Nanobody mutations against a Gimesia cupin domain protein

The site on this Gimesia cupin domain protein posed a mixed chemical problem. Made mostly of loops, it set prolines and leucines among glutamates and exposed backbone groups, so a binder had to cover nonpolar surface while satisfying polar neighbors. All structures and binding outcomes here were computed, and none was measured.

Target sequence: MTDEPEPLKDASHLYEVERTEYHAQRPGFRIIELQISPTQNVPWHFHSQIQDTFYVIEGVLKIYLQDPQEEITLNAGETYSVQPRRPHLVTNAATSSTTFLVLQGIGEYDFVPLNEEAH

Starting nanobody: QVQLQESGGGLVQAGGSLRLSCAAAGRGIRINNAGWFRQAPGKEREFVGTMNWVVDFTYYADSVKGRFIISRDNAKNTVYLQMNSLKPEDTAVYYCAALIRRRDSFVRKTYWGQGTQVTVSS

Here is the predicted structure of the unmutated complex.
């Protein structure tokens, strides 16, 4: 028996954000605007097929990555792309809300959550 | 079922210190991130500082950096705010917020405490 998480088609129930807005949602491609508070994050996860490209609109986004380990800080107007199957954690490193776009594609969306408490 | 409870507020003279506590109560819970916010009368709530428990990272608002220290006690599911060199402008209701999940769940929710008053007299 294994308790490993299954890929999810919809992760909206797993974490809270202040605001979500879709700018595009087409087969294999979506552009999502997210706003997170200083205490909210998009938890450790990876995507099986799609690339995430982050674009910061306002605030400061700090992305922690594995395989390899990396920490990326993005200010407004900056971008970073996370390849498929690369684990990442997305946090707000500003003192107020951070707003950013996630451009996701090309491919079928999924969300594979990772266990943070095993360490 | 999950509850956050702040304590430790009160009246203190300028230059003094206080330590606030924020304890999370509930069965099988884990804190992923916790933060302190404050709201003075007639003002909007402002960020004080946060501690991310997953990546062990802490950061503060410029107005309190070097004076306030966030720490934690993992055994008690408690986060602390040590406030040193207090100034009258630090007077506010202080709130903790925590991103909490159950041990066997990936679902995270933000919980807020009820607030604790800190009054700094000149």
């Amino acid at each position: 028996m294994t308790d490993e998480p299954e890929p999810l088609k919809d992760a909206s129930h797993l974490y809270e954000v202040e605001r979500t807005e879709y700018h595009a949602q087409r087969p294999g491609f979506r552009i999502i605007e997210l706003q997170i508070s200083p205490t909210q994050n998009v938890p450790w996860h990876f995507h099986s097929q799609i690339q995430d490209t982050f674009y910061v609109i306002e605030g400061v986004l700090k992305i922690y990555l594995q395989d390899p380990q990396e920490e990326i800080t993005l200010n407004a107007g900056e971008t970073y792309s996370v390849q498929p199957r690369r684990p990442h954690l997305v946090t707000n490193a500003a003192t107020s809300s951070t707003t950013f776009l996630v451009l996701q594609g090309i491919g079928e969306y999924d969300f594979v959550p990772l266990n943070e408490e095993a360490h | 079922q999950v509850q956050l409870q702040e304590s430790g507020g009160g009246l203190v003279q300028a230059g003094g210190s206080l330590r606030l506590s924020c304890a999370a109560a509930g069965r099988g819970i884990r804190i992923n991130n916790a933060g302190w916010f404050r709201q003075a009368p007639g003002k909007e709530r402002e960020f004080v500082g946060t501690m991310n428990w997953v990546v062990d990272f802490t950061y503060y608002a410029d107005s309190v950096k070097g004076r306030f220290i966030i720490s934690r006690d993992n055994a008690k599911n408690t986060v602390y705010l040590q406030m040193n060199s207090l100034k009258p402008e630090d007077t506010a209701v202080y709130y903790c917020a925590a991103l909490i999940r159950r041990r066997d769940s990936f679902v995270r929710k933000t919980y807020w405490g009820q607030g604790t008053q800190v009054t700094v007299s000149s």

Numbering is sequential along each chain and follows no antibody scheme. Each mutant was made from the parent, the best nanobody up to that point, and compared with it.

The first mutation, I31L, changed a CDR1 residue with no steady target contact. The mutant seemed, by prediction, to bind far less strongly than the parent. It could not be placed reliably on the target. Contacts did not explain this, though isoleucine may have supported the loop's shape.

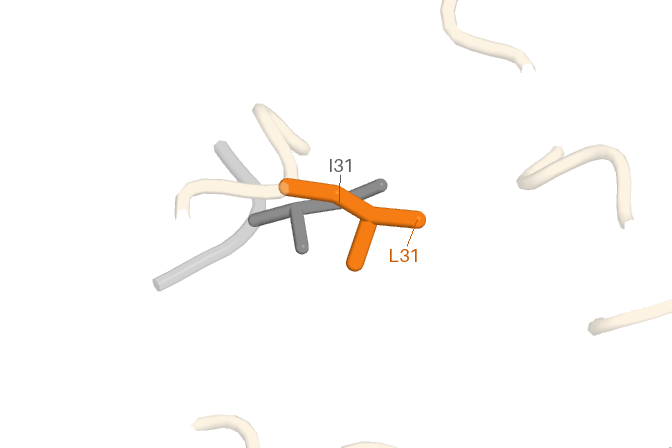
I31L on the parent's pose, with the old side chain gray, the new one orange and no target residue (blue in other close-ups) near enough to draw. Throughout, dashed lines are the polar contacts of just the one model drawn; the discussion ignores those that don't recur across predictions.

R30K/T50R/V54I changed R30 in CDR1, which lay against target E117, and T50 and V54 in CDR2, which met target P38 and E116. Its predicted effect was to weaken binding greatly. No dependable pose emerged. A long arginine may have been hard to fit at position 50, but that mutation was not isolated.

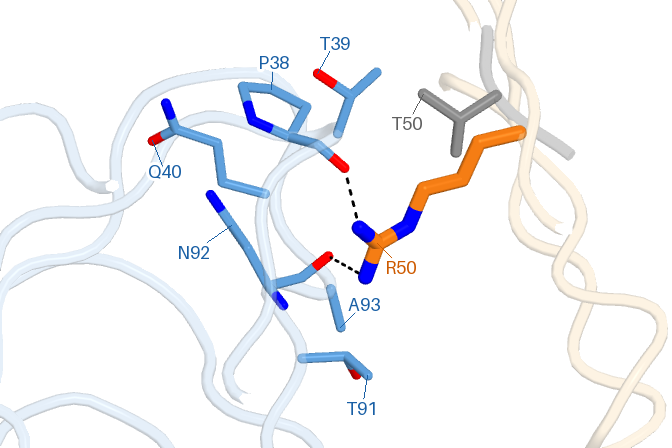
T50R among target P38, T39, Q40, T91, N92 and A93.

V54I/F57L/R108N altered V54 beside target E116 and CDR2's F57, which grazed target K62 and Y64. It also replaced CDR3's R108, which paired backbones with target L14, touched P43 and formed a salt bridge with E116. This was probably a neutral change in modelled binding, and the parent was kept. I54 reached target L89 as well as E116, while N108 kept the backbone pairing and added a hydrogen bond to L14. Such gains may have offset the lost salt bridge.

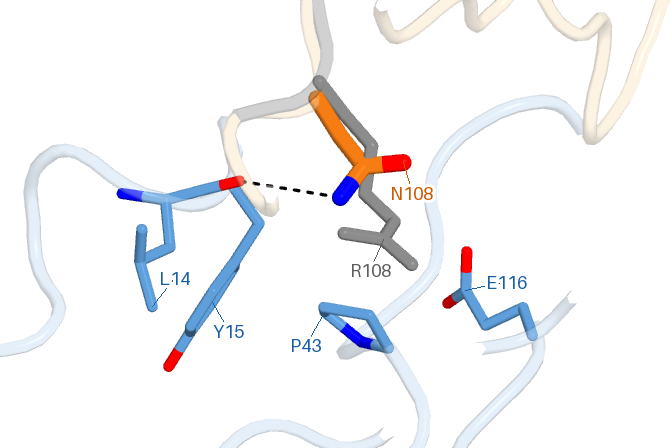
R108N beside target L14, Y15, P43 and E116.

T50S/V55I/L99F changed T50 against target P38, CDR2's V55 against target Y64, and CDR3's L99, which brushed target T39 and N41. The computation gave much weaker binding. Placement was uncertain, and neither crowding by the larger side chains nor loss of threonine's methyl group could be singled out.

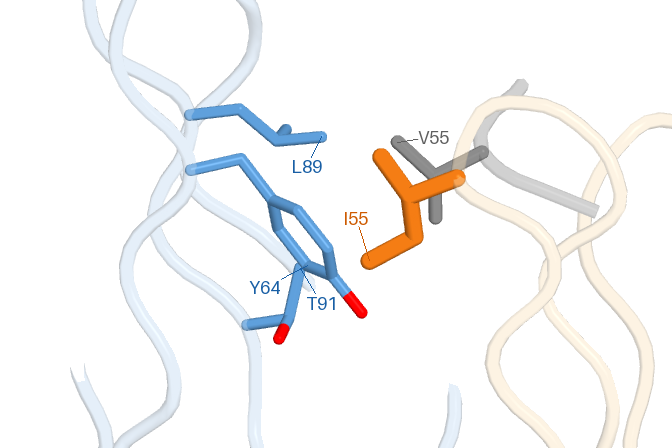
V55I on the parent's pose, with target Y64, L89 and T91.

N33H/R108I/T110S replaced R108 along with CDR1's N33, hydrogen-bonded to the backbone of target T39, and CDR3's T110, bonded through backbone and side chain to target E16. For this mutant, predicted binding got far worse. There was no trustworthy complex to inspect, but disturbing several polar contacts together was a plausible cause.

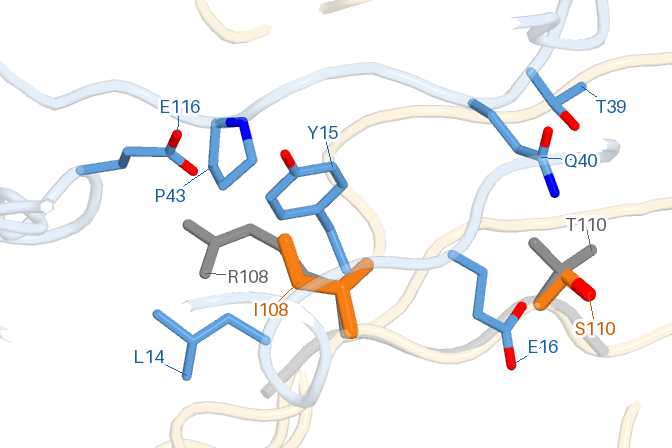
R108I/T110S on the parent's pose, near target L14, E16, P43 and E116.

V55F/Y59M/F106L changed V55 at target Y64 and CDR2's Y59, which hydrogen-bonded to the backbone of target N92 and A94. It also changed CDR3's F106, which covered target P5, P113, L114 and N115. In the model, the mutant appeared to bind far less strongly. It found no convincing pose, and any of the three changes in shape could have been responsible.

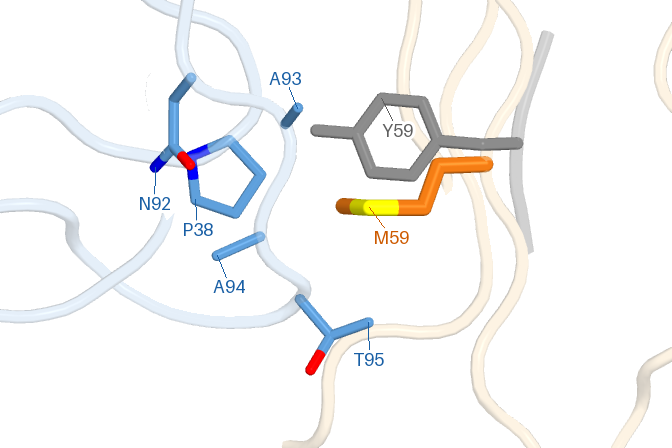
Y59M on the parent's pose, with target P38, N92, A93, A94 and T95.

F106M alone removed the ring from that proline and leucine patch. What it did to predicted binding was leave it about the same, so the parent stayed. M106 touched only target P113, and binder V107 lost its packing with target L14. A flexible nonpolar side chain was apparently an adequate substitute.

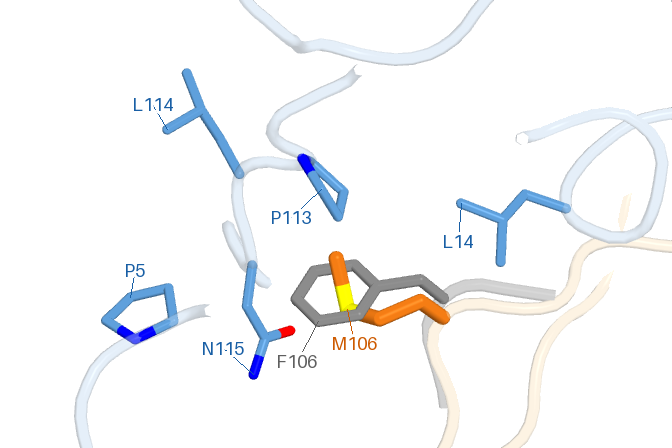
F106M with target P5, L14, P113, L114 and N115.

V54R put a positive charge where valine had rested against target E116. The calculation marked it as probably a much worse binder. No reliable pose supported a salt bridge to that glutamate. Since isoleucine had been tolerated in combination, arginine's length or charge may have suited the space poorly.

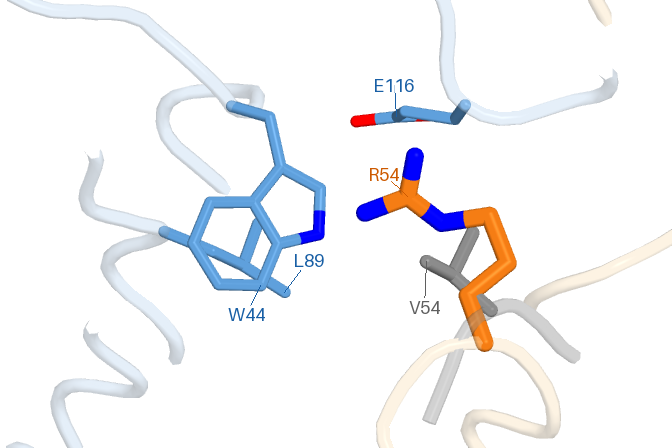
V54R on the parent's pose, with target W44, L89 and E116.

N33D/V54L/L99V changed N33 at the backbone of target T39, V54 at target E116 and the lightly engaged L99. Computed binding was weaker, and the pose was unresolved. Aspartate lacks asparagine's side-chain hydrogen-bond donor, which may have mattered, although the two nonpolar swaps could also have contributed.

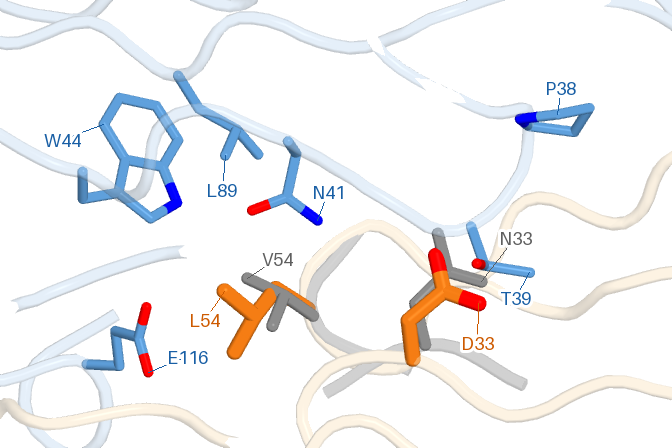
N33D/V54L with target P38, T39, N41, W44, L89 and E116.

Y59K replaced the tyrosine that lay over target A93 and A94 and bonded to the backbone there. Here predicted binding got far better, and the mutant became the parent. K59 rested against target T95 without the tyrosine's hydrogen bonds, binder F57 gained contact with target A93, and binder V107 loosened from target L14. These contacts did not readily explain so large a gain. Possibly the slimmer, flexible lysine let CDR2 settle more comfortably.

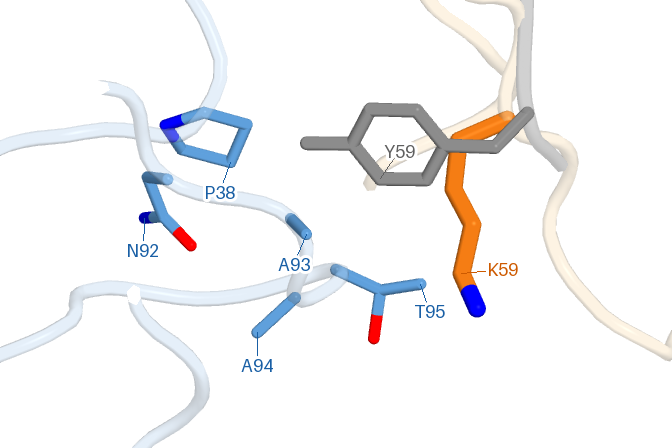
Y59K with target P38, N92, A93, A94 and T95.

W53F/F106Y/R108Y changed CDR2's W53, which had no lasting target contact, F106 on the proline and leucine patch, and R108 at target L14, P43 and E116. The prediction suggested stronger binding, and all three mutations were carried forward with Y59K. F53 stayed out of steady contact, while Y106 covered target P5, P113 and L114. Y108 kept the backbone pairing, lay against target P43 and E116, and hydrogen-bonded to E116. Binder K59 now bonded to the backbone of target P38 and N92, and binder N32 to target N41. Tyrosine's ring and hydroxyl plausibly suited the mixed surface at 108, but no one mutation could be credited.

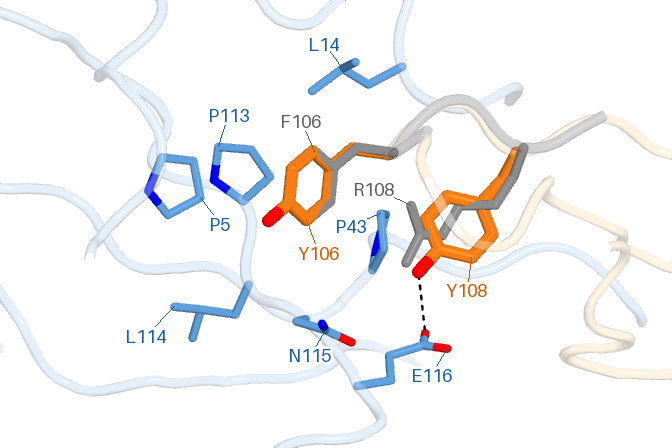
F106Y/R108Y with target P5, L14, P43, P113, L114 and E116.

F57L/Y108F/T110A changed F57, now against target K62 and A93, and removed the hydroxyls of Y108 and T110, partners of target E116 and E16. Its modelled effect was to weaken binding sharply. F108 kept its packing and backbone pairing but lost the E116 hydrogen bond. A110 only skimmed target E16, and L57 target Y64. The lost hydrogen bonds probably mattered, though their cost could not be separated from the lost packing at 57.

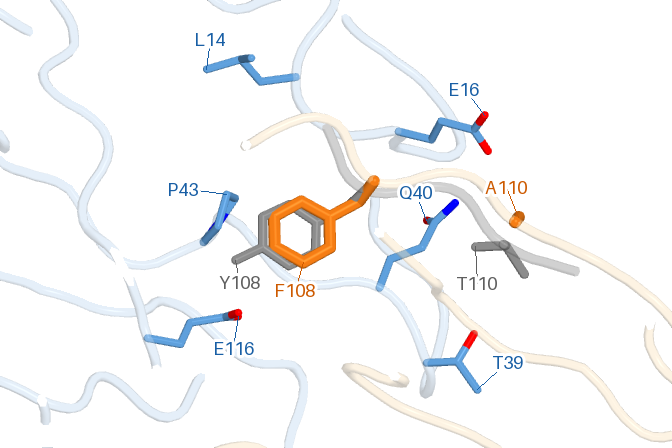
Y108F/T110A with target L14, E16, T39, Q40, P43 and E116.

V55F/K59D/V107L enlarged V55 against target Y64 and L89, reversed the charge of backbone-bonded K59, and changed CDR3's V107, which grazed target H13 and L14. The mutant was expected to be a far worse binder. It had no credible placement. Aspartate could not have donated lysine's side-chain hydrogen bonds, and F55 may have crowded the target, but neither explanation was tested alone.

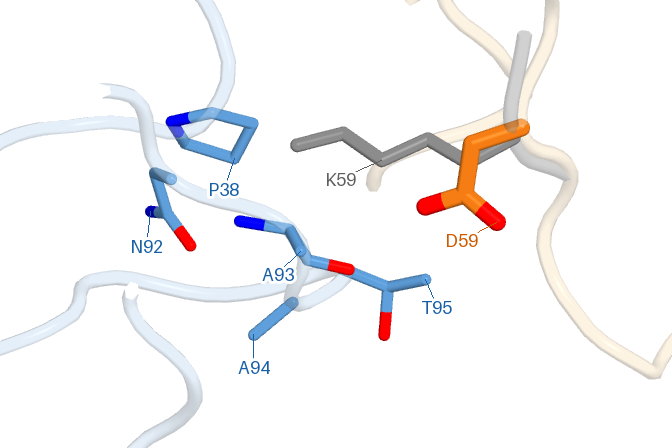
K59D on the parent's pose, with target P38, N92, A93, A94 and T95.

Y106E put a carboxylate where the ring had covered target P5, P113 and L114. The computed result was far weaker binding. E106 made only glancing contact with target L14 and P113. Binder V107 regained target L14, but binder F57 lost target K62. The largely nonpolar patch probably offered little to repay stripping water from a charge.

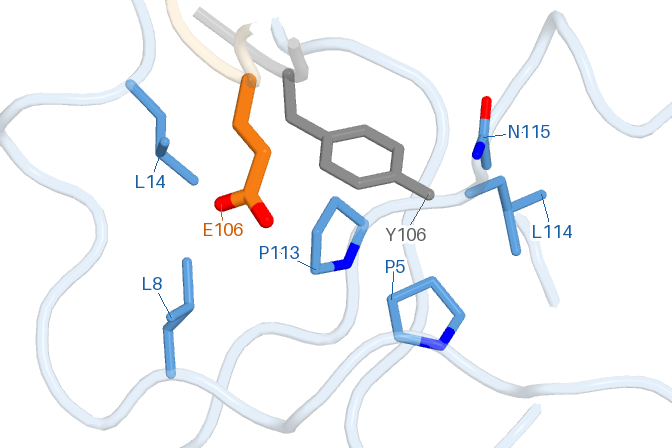
Y106E with target P5, L8, L14, P113, L114 and N115.

Y106D replaced the same ring on the same patch with a shorter acid. In this case, predicted binding got worse. D106 touched only target P113, and binder V54 lost contact with target E116. Methionine had been tolerated in the starting design with that same reduced contact, which pointed to negative charge more than to loss of the ring.

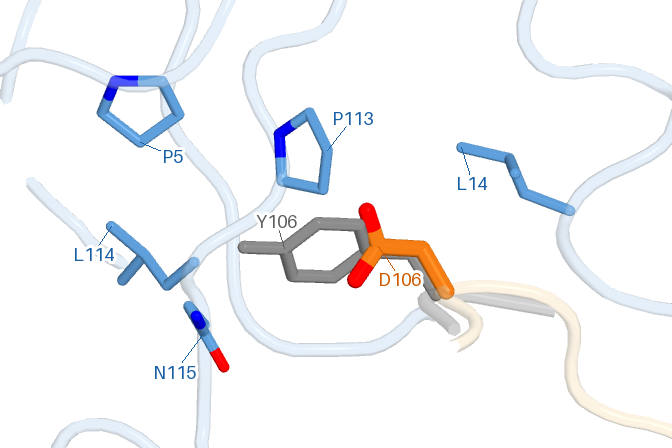
Y106D with target P5, L14, P113, L114 and N115.

The best design was W53F/Y59K/F106Y/R108Y, with a confidently modelled interface and far better predicted binding than the start.

Final nanobody: QVQLQESGGGLVQAGGSLRLSCAAAGRGIRINNAGWFRQAPGKEREFVGTMNFVVDFTKYADSVKGRFIISRDNAKNTVYLQMNSLKPEDTAVYYCAALIRRRDSYVYKTYWGQGTQVTVSS

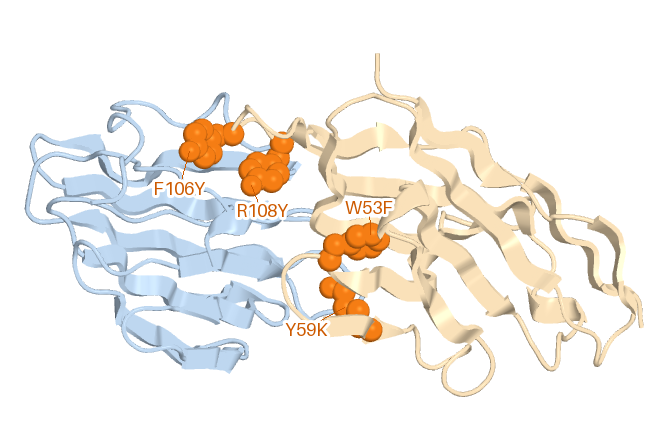
The final complex, with the target pale blue, the binder pale orange and the side chains of W53F/Y59K/F106Y/R108Y as orange spheres.

Overall, the predictions favored lysine at binder position 59, the only mutation to help on its own, which ended up bonded to the backbone of target P38, N92 and A94. In CDR3 they favored an uncharged, largely nonpolar side chain at 106 over target P113, and backbone pairing between 108 and target L14. Polar groups at 108 and 110 also appeared useful, with tyrosine and threonine bonding to target E116 and E16. Around these, binder N32 and N33 supplied hydrogen bonds, R30 and R101 formed salt bridges with target E117 and E116, and binder F37, F47 and F57 added packing. Valines at 54 and 55 sufficed against target E116, Y64 and L89.

The predictions most clearly disfavored acids at 106, arginine at 54 and leucine at 31, even though I31 made no steady target contact. Larger side chains at 55, replacements at 33 or 50, aspartate at 59 and loss of the hydroxyls at 108 and 110 also looked risky, but were tested only alongside other mutations.